Substitutions in an antibody Fv directed at a SiaC family protein

The surface covered by the binder was largely helical. It belonged to a SiaC family regulatory phosphoprotein domain-containing protein from Crocinitomicaceae, and it offered a histidine, small hydroxyl-bearing residues, two basic side chains and a patch of leucine and phenylalanine. All structures and effects on binding described here were computed, not measured.

Target sequence: MSVNIEASIKTPAINMSETDGSISIKGISIPEDPHEFYGPLIQAISEYKTTPAERTALNLHLEYFNTSSTLIIRNLIKELHGIKTKTELVVNWFFESDDEDMKEAGEEFALLFADIKFNVTPVDSFA

Starting heavy and light variable domains: VH: QVQLVQSGAEVKKPGSSVKVSCKASGGTFSNYAISWVRQAPGQGLEWMGGINLISGTTNYAQKFQGRVTITADESTSTAYMELSSLRSEDTAVYYCARSLNGDYDPDTSLGVWGQGTLVTVSS VL: AIRMTQSPSSVSASVGDRVTITCRASQGILSFLAWYQQKPGRAPKLLISTADELHSGVPSRFSGGGSGRGFTLTISSLQLEDFATYYCQQFAESPLTFGQGTKVEIK

In silico complex, binder last:
Amino acid sequence: MSVNIEASIKTPAINMSETDGSISIKGISIPEDPHEFYGPLIQAISEYKTTPAERTALNLHLEYFNTSSTLIIRNLIKELHGIKTKTELVVNWFFESDDEDMKEAGEEFALLFADIKFNVTPVDSFA
Amino acid sequence: QVQLVQSGAEVKKPGSSVKVSCKASGGTFSNYAISWVRQAPGQGLEWMGGINLISGTTNYAQKFQGRVTITADESTSTAYMELSSLRSEDTAVYYCARSLNGDYDPDTSLGVWGQGTLVTVSS
Amino acid sequence: AIRMTQSPSSVSASVGDRVTITCRASQGILSFLAWYQQKPGRAPKLLISTADELHSGVPSRFSGGGSGRGFTLTISSLQLEDFATYYCQQFAESPLTFGQGTKVEIK
């Protein structure tokens, strides 16, 4: 039910708590097989959607991601969008203050999902 | 290799319906989305809708909403598209197309295409 | 719906030429763009997914680029089998939409 994956050089840390309704993806996403890597998270979200917590937060601290990860991220947000009437959904896109490309990516994702709460928020650095 | 084999050409009268089948062979049926795309003679490509093969959730272009129904039967590895209230401007080649492996959401790129089914609507 | 505009509508080229086709979206679509090749009487064939990812079995002379609103398909050295119509397609949001096509013709 919960998902806890440690970061590697090519893959982000993933932490999901169904009871807290929190999902965190942090680090670099350039997996060799993105469907294999994200599979456990995709499955956990599918199960979570049937009885979601009162509040749901997707927190993204991505330093870099490749184009195949872009589709996975869009699809994760889309799955959660599908339950926005059952839960108070927020997406928090964090970017390091000097990372203009990541800021722009967050703003473009926000436009695709204009009917959910989507925050694009600078931070000094990811810890 | 995965192949998508569609049902044969059809000639229909205005106001009728058509149901086109799309059978997937070679590979796991449910790891994908199926989309339906049409092409009128001498024209470009037009997406009609798609289906998530795991959840059965469908997504339709607004232009076809209310006239198109997309379904799938996992036991036969076959997807279907039914278009009702046919008009002469519905004359087109209808393609089914399958996503890349693991892309379940129908809003995706289309890796494998069927051979197409010509539907002619004539009075 | 997101409009996709291709340019040019057609191009006359010779074998060995470098051909670039442009696709522009009416709004930002990140990298959610695919390129297809279609020959007369045949189904489309996927060339490139997610803007720049070459599909399996597609020759390396094809490449894609761009993000946001502007995208390109490049054929670095045109071959006889490359004379076809090319379509871009956005898959950022429903309805999925195609560009109007670019016909690459022999000069």

Residues were numbered sequentially along each chain, rather than by an antibody scheme. Each round altered the parent sequence, meaning the best design up to that point.

Round 1 introduced light p.Leu30Met. The leucine had rested against target Ala105, Glu108 and Phe109, with a backbone hydrogen bond to Glu108. Given this substitution, the antibody was predicted to bind better, and the variant became the parent sequence. Methionine kept its packing on target Glu108 and Phe109 and exchanged Ala105 for Leu112. Its flexible side chain may have fitted this patch well, but hydrogen bonds to target His35, Thr67 and Glu108 were lost, so the contacts did not fully explain the gain.

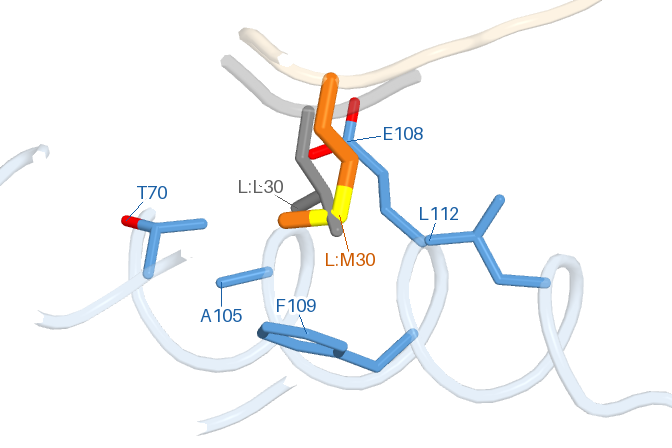
Light p.Leu30Met near target Ala105, Glu108, Phe109 and Leu112, with the old side chain gray, the new one orange and the target residues blue. Here and below, any dashes link polar atoms that lie close in one sampled model; a bond that most other predictions lack is treated as absent in the text.

Round 2 made heavy p.Asp105Leu, replacing an aspartate that formed a salt bridge with target Lys78. According to the model, this likely diminished binding, and it was dropped. Leucine lay against target Asn75 and Lys78, while hydrogen bonds to target His35 and Arg74 disappeared elsewhere. Nonpolar contact probably could not compensate for the missing charge pair.

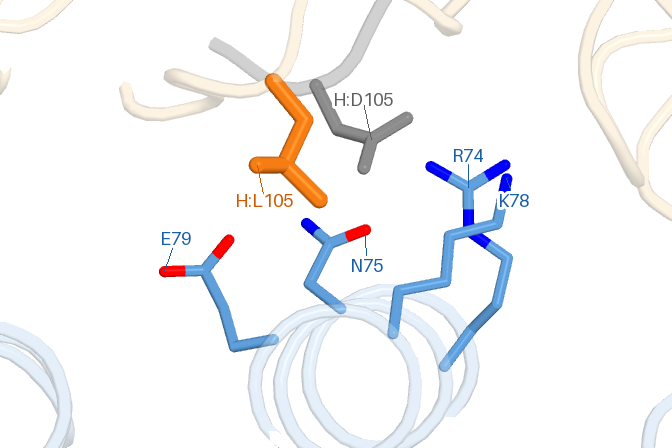
Heavy p.Asp105Leu near target Asn75, Lys78 and Glu79.

Round 3 tested light p.Phe32His, where the phenyl ring sat among target Thr70, Leu71, Arg74 and Leu112. In the calculations it appeared to compromise binding severely, and the parent sequence stood. Histidine retained only target Arg74, and light Thr50 and Ala92 lost contacts too. A smaller, polar ring was presumably a poor partner for the target's leucines.

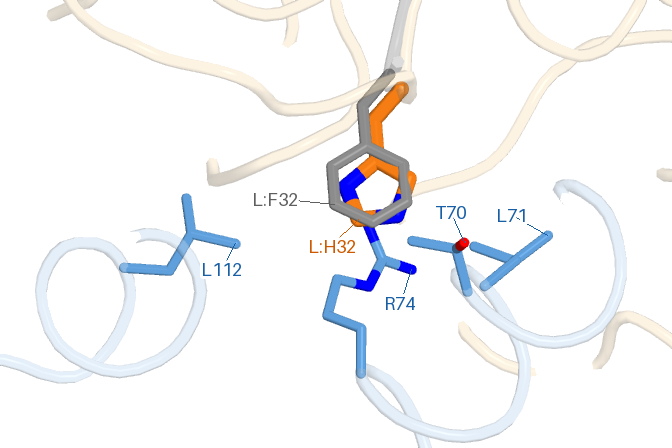
Light p.Phe32His near target Thr70, Leu71, Arg74 and Leu112.

Round 4 combined heavy p.Thr108Tyr with light p.Gly28Leu and p.Ser31Tyr. The threonine had only grazed target Leu71, the glycine target Leu112, and the serine target Thr67 and Thr70. Adding these substitutions was expected to make binding much weaker, and none was kept. The complex could not be modelled reliably. Three larger side chains may have crowded the interface, though their effects could not be separated.

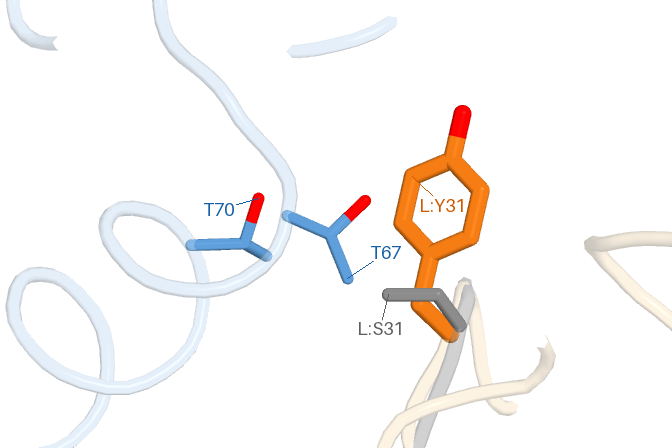
Light p.Ser31Tyr near target Thr67 and Thr70.

Round 5 made light p.Met30Arg, where methionine contacted target Glu108, Phe109 and Leu112. Against the parent sequence, predicted binding was far weaker, so methionine stayed. No dependable binding arrangement emerged. Although the target glutamate offered an opposite charge, burying arginine beside the hydrophobic residues probably cost too much.

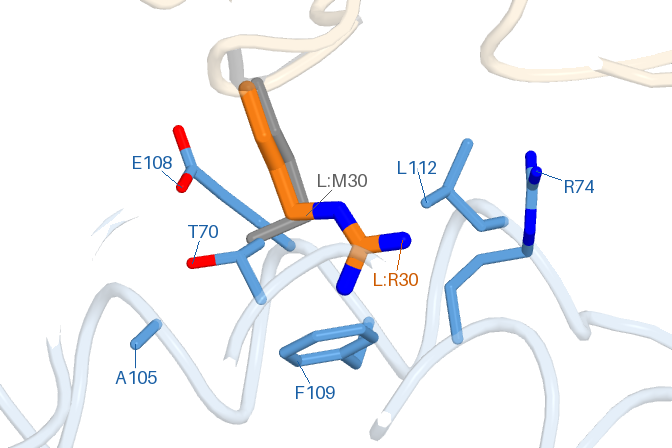
Light p.Met30Arg, overlaid on the earlier design's pose, near target Glu108, Phe109 and Leu112.

Round 6 introduced light p.Phe32Leu, again replacing the ring that touched target Thr70, Leu71, Arg74 and Leu112. With this substitution, recognition of the target was predicted to improve, and it was carried forward. Leucine kept all those contacts except Leu112. Light Met30 now reached target Thr70, while light Ser31 met target Thr67 and hydrogen-bonded to Thr70. A smaller side chain that remained hydrophobic may have let the loop settle closer.

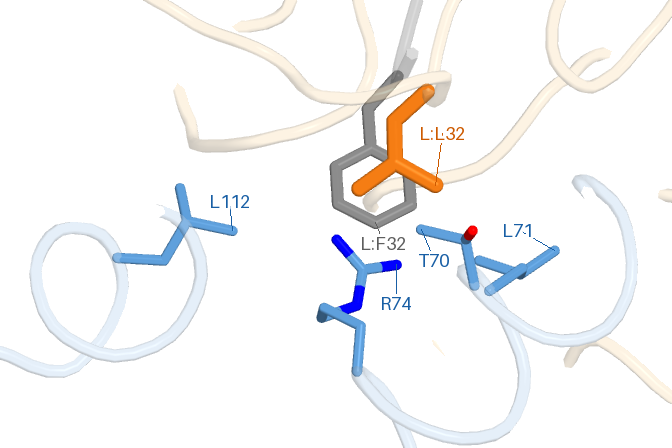
Light p.Phe32Leu near target Thr70, Leu71, Arg74 and Leu112.

Round 7 combined light p.Leu32Arg, p.Thr50Trp and p.Glu53Gln. The leucine had contacted target Thr70, Leu71 and Arg74, the threonine target Thr67, Ser68 and Leu71, and the glutamate target Ser68. Given all three, the antibody was predicted to bind far worse, and the set was discarded. It could not be placed on the target with confidence. Charge in a hydrophobic site and the bulk of tryptophan were both plausible causes.

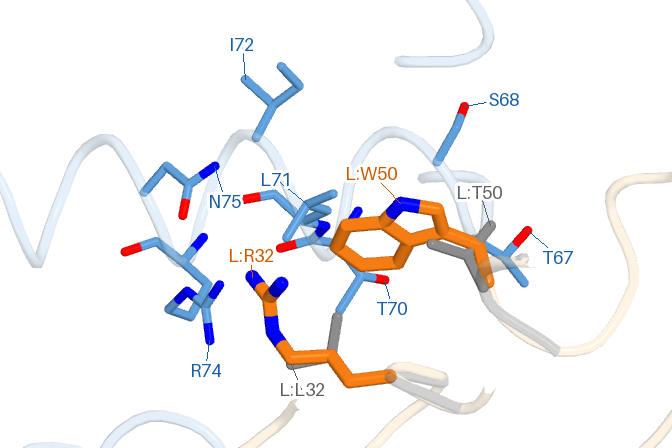
Light p.Leu32Arg and p.Thr50Trp, overlaid on the earlier design's pose, near target Thr67, Ser68, Thr70, Leu71 and Arg74.

Round 8 tested heavy p.Asn101Glu, at a residue with a backbone hydrogen bond to target His35. By the model's account, it likely had little effect on binding, and the parent sequence was retained. Glutamate merely brushed the histidine, suggesting that the lost bond had contributed little.

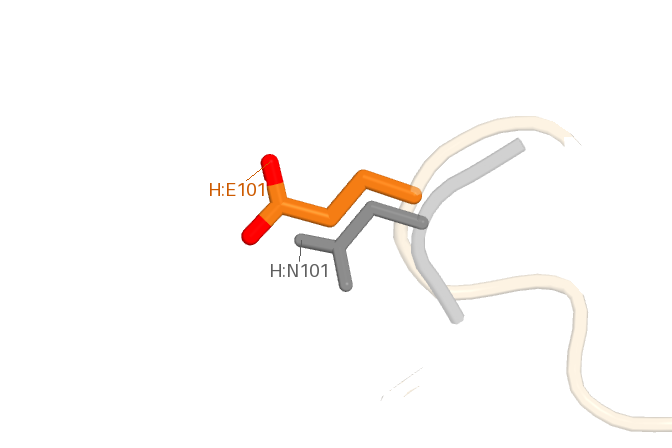
Heavy p.Asn101Glu, with no target residue close enough to be drawn.

Round 9 joined heavy p.Asn101Glu and p.Gly102Asp to light p.Glu53Lys. The asparagine had its backbone bond to target His35, which the glycine scarcely reached, and the glutamate lay against target Ser68. In the calculations the combination appeared to boost binding, and all three entered the parent sequence. Heavy Asp102 packed against target His35, whereas heavy Glu101 and light Lys53 made only glancing contact. Light Met30 gained a backbone hydrogen bond to target Glu108, and light Glu93 reached target Leu112. An acidic neighbour may have suited the histidine, but no single substitution could be credited.

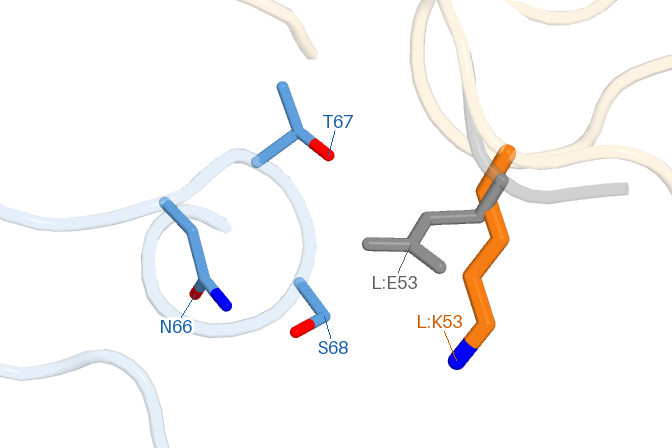
Light p.Glu53Lys near target Asn66, Thr67 and Ser68.

Round 10 made light p.Leu32Ala, where leucine rested on target Thr70, Leu71 and Arg74. Adding this substitution was expected to make binding much weaker, and leucine was kept. Alanine had no consistent contact with the target, light Ser31 lost its bond to target Thr70, and light Thr50 its packing on target Thr67. A methyl group was probably too short to fill the site and support its neighbours.

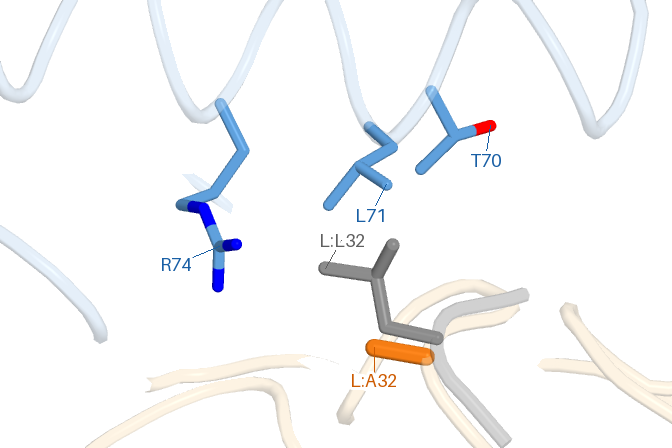
Light p.Leu32Ala near target Thr70, Leu71 and Arg74.

Round 11 introduced heavy p.Thr108Ile, at a threonine that just reached target Leu71. Relative to the parent sequence, computed binding was far weaker, and the variant was set aside. Isoleucine did pack against that leucine, but heavy Asp102 and Asp103 lost their hold on target His35, the latter bonding to target Asn75 instead. Light Ser31 also lost its bond to target Thr70. The new contact apparently came at the price of displacing the heavy-chain loop.

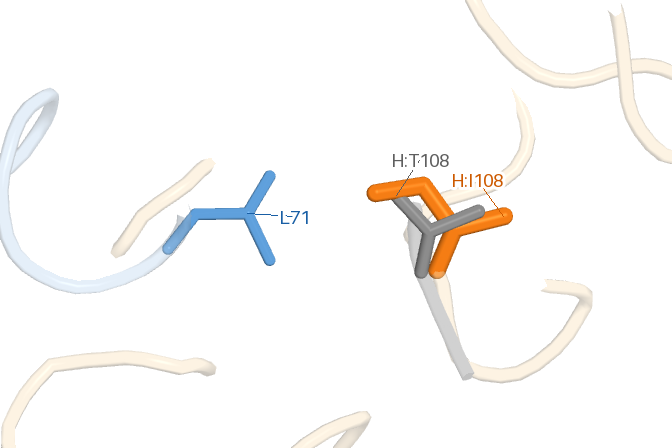
Heavy p.Thr108Ile near target Leu71.

Round 12 tested heavy p.Asp103Asn, where aspartate hydrogen-bonded to target His35. With this substitution, recognition was predicted to deteriorate, so aspartate remained. Asparagine lost the bond and only skimmed target Leu71 and Asn75. Because the two side chains are similar in shape, the negative charge was probably what mattered.

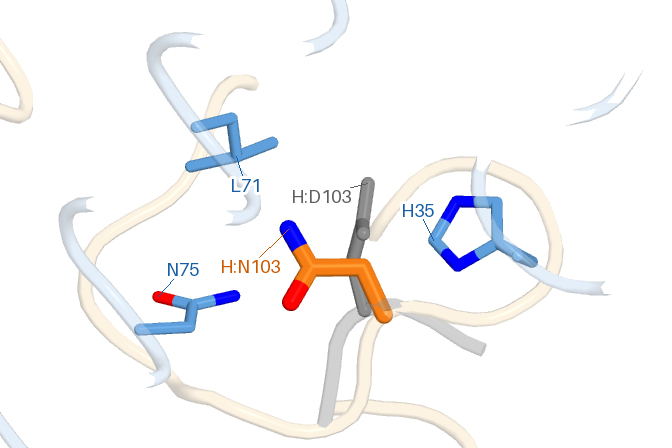
Heavy p.Asp103Asn near target His35, Leu71 and Asn75.

Round 13 restored three starting residues through heavy p.Asp102Gly and light p.Met30Leu and p.Leu32Phe. The aspartate had touched target His35, the methionine target Thr70, Glu108, Phe109 and Leu112, and the leucine target Thr70, Leu71 and Arg74. Given these reversions, the antibody was predicted to bind far worse, and they were not adopted. Heavy Gly102 hardly met the histidine, light Leu30 exchanged target Leu112 for Ala105, and light Phe32 added target Phe109 and Leu112. Light Ser31, Thr50 and Glu93 all lost contacts, suggesting a poorer overall fit that this round alone could not trace to one substitution.

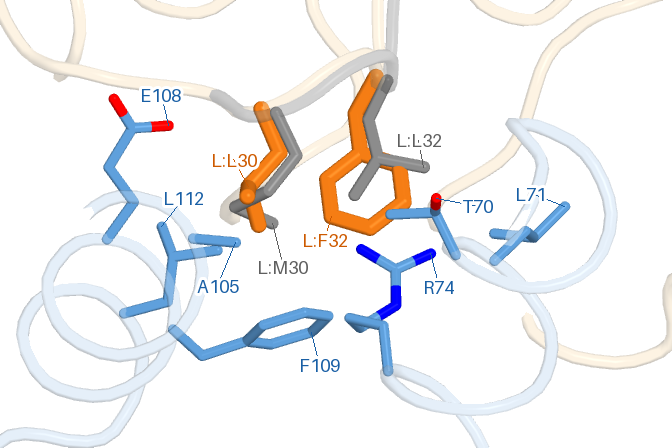
Light p.Met30Leu and p.Leu32Phe near target Thr70, Leu71, Arg74, Phe109 and Leu112.

Round 14 made light p.Met30Leu alone, replacing the methionine that lay on target Thr70, Glu108, Phe109 and Leu112. The model indicated that this likely enhanced binding, and the variant became the parent sequence. Leucine again traded target Leu112 for Ala105 and preserved the backbone bond to Glu108, although heavy Asp105 now lay near the like charge of target Glu79. Since round 1 had favored methionine, the preference seemed to depend on the surrounding sequence, perhaps on whether light position 32 held phenylalanine or leucine. The result also implicated one or both of the other reversions in round 13.

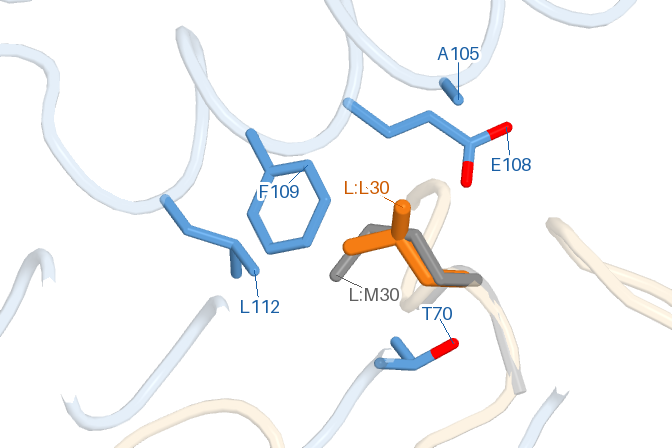
Light p.Met30Leu near target Thr70, Ala105, Glu108, Phe109 and Leu112.

Round 15 combined heavy p.Thr108Trp with light p.Phe91Met and p.Glu93Tyr. The threonine had grazed target Leu71, the phenylalanine had pressed against it while making a backbone bond to target Arg74, and the glutamate had contacted target Leu112. In the calculations the set appeared to compromise binding greatly, and it was rejected. No trustworthy complex was obtained. Enlarging heavy Thr108 was a suspect, in view of round 11, but either light substitution could have contributed.

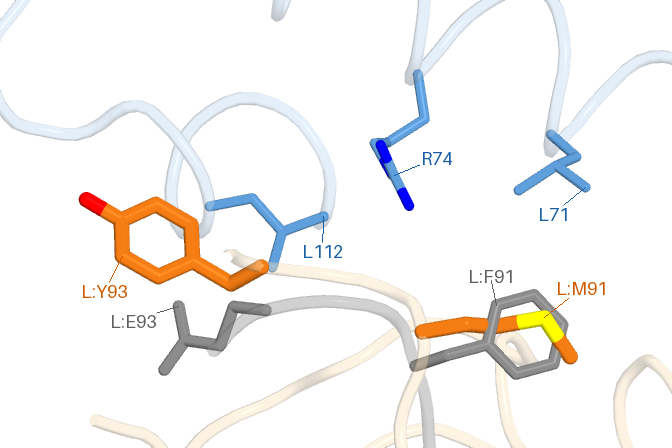
Light p.Glu93Tyr and p.Phe91Met near target Leu71, Arg74 and Leu112.

Round 16 introduced light p.Leu30Val, where leucine touched target Thr70, Ala105, Glu108 and Phe109. Adding valine was expected to leave binding about the same, so leucine stayed. Valine packed against target Phe65, Thr70 and Phe109 and kept the backbone bond to Glu108, and heavy Asp105 was no longer close to target Glu79. The patch seemed able to accommodate several hydrophobic shapes.

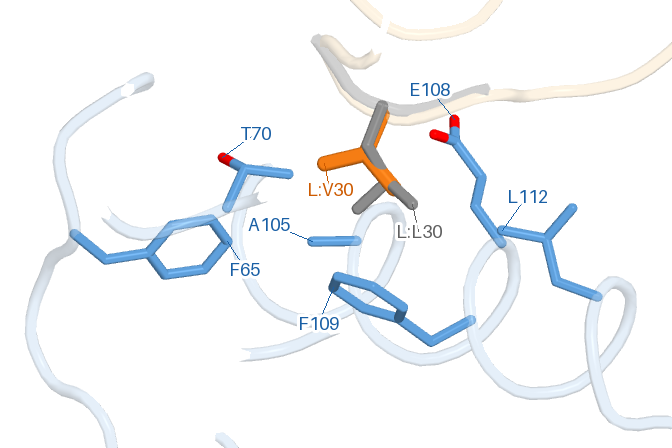
Light p.Leu30Val near target Phe65, Thr70, Glu108 and Phe109.

Round 17 tested light p.Asp52Ser, at an aspartate that both touched and hydrogen-bonded to target Thr67. Compared with the parent sequence, predicted binding was roughly equivalent, and the substitution was not retained. Serine made only faint contact with that threonine, and light Thr50 no longer packed against it. These interactions apparently carried little weight on their own.

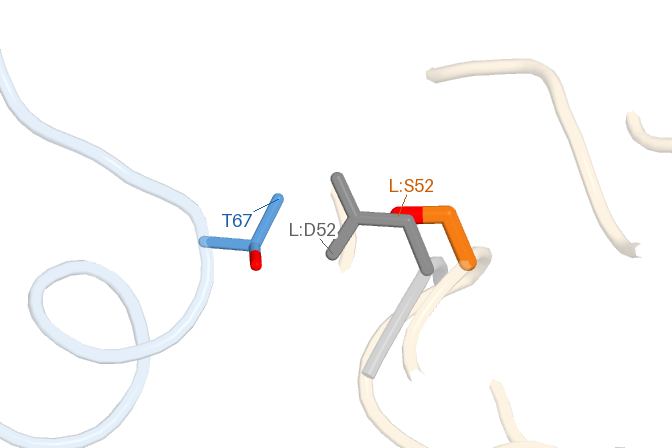
Light p.Asp52Ser near target Thr67.

The best design overall came from round 14 and was predicted to bind far better than the starting antibody, with a confidently modelled interface. It carried heavy p.Asn101Glu and p.Gly102Asp and light p.Phe32Leu and p.Glu53Lys, light position 30 having returned to leucine.

Final sequence: VH: QVQLVQSGAEVKKPGSSVKVSCKASGGTFSNYAISWVRQAPGQGLEWMGGINLISGTTNYAQKFQGRVTITADESTSTAYMELSSLRSEDTAVYYCARSLEDDYDPDTSLGVWGQGTLVTVSS VL: AIRMTQSPSSVSASVGDRVTITCRASQGILSLLAWYQQKPGRAPKLLISTADKLHSGVPSRFSGGGSGRGFTLTISSLQLEDFATYYCQQFAESPLTFGQGTKVEIK

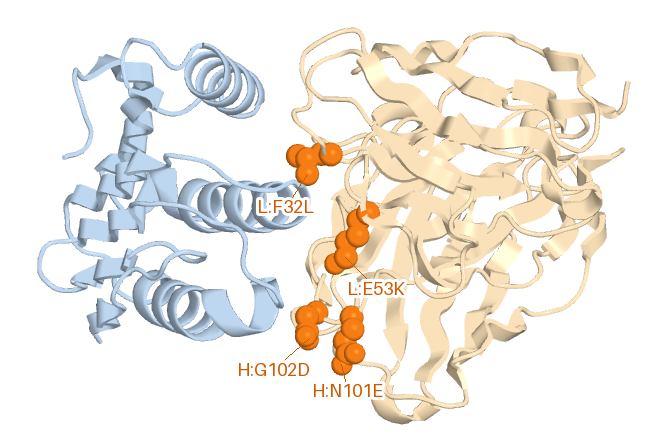
The whole final complex, with the target pale blue, the binder pale orange and the side chains that differ from the start as orange spheres.

Taken together, the predictions favored two hydrophobic anchors in the first binding loop of the light chain. At light position 32, facing target Thr70, Leu71 and Arg74, leucine was preferred to phenylalanine, while histidine and alanine fared very poorly. Light position 30, beside target Phe109, accepted leucine, valine or methionine, with the preference depending on context. Around these anchors, light Ser31 hydrogen-bonded to target Thr70, and light Phe91 and Ala92 made backbone bonds to target Arg74. Light position 52 tolerated either aspartate or serine.

On the heavy chain, the predictions favored an acidic third binding loop, with Asp103 directed at target His35 and Asp105 at target Lys78. Heavy Asp102 and Asp107 joined those respective contacts, though neither was tested alone. The changes to avoid were neutralizing heavy Asp103 or Asp105, putting a charged, polar or very small side chain at the light-chain anchors, and enlarging heavy Thr108, which accompanied a large predicted loss whenever it was tried.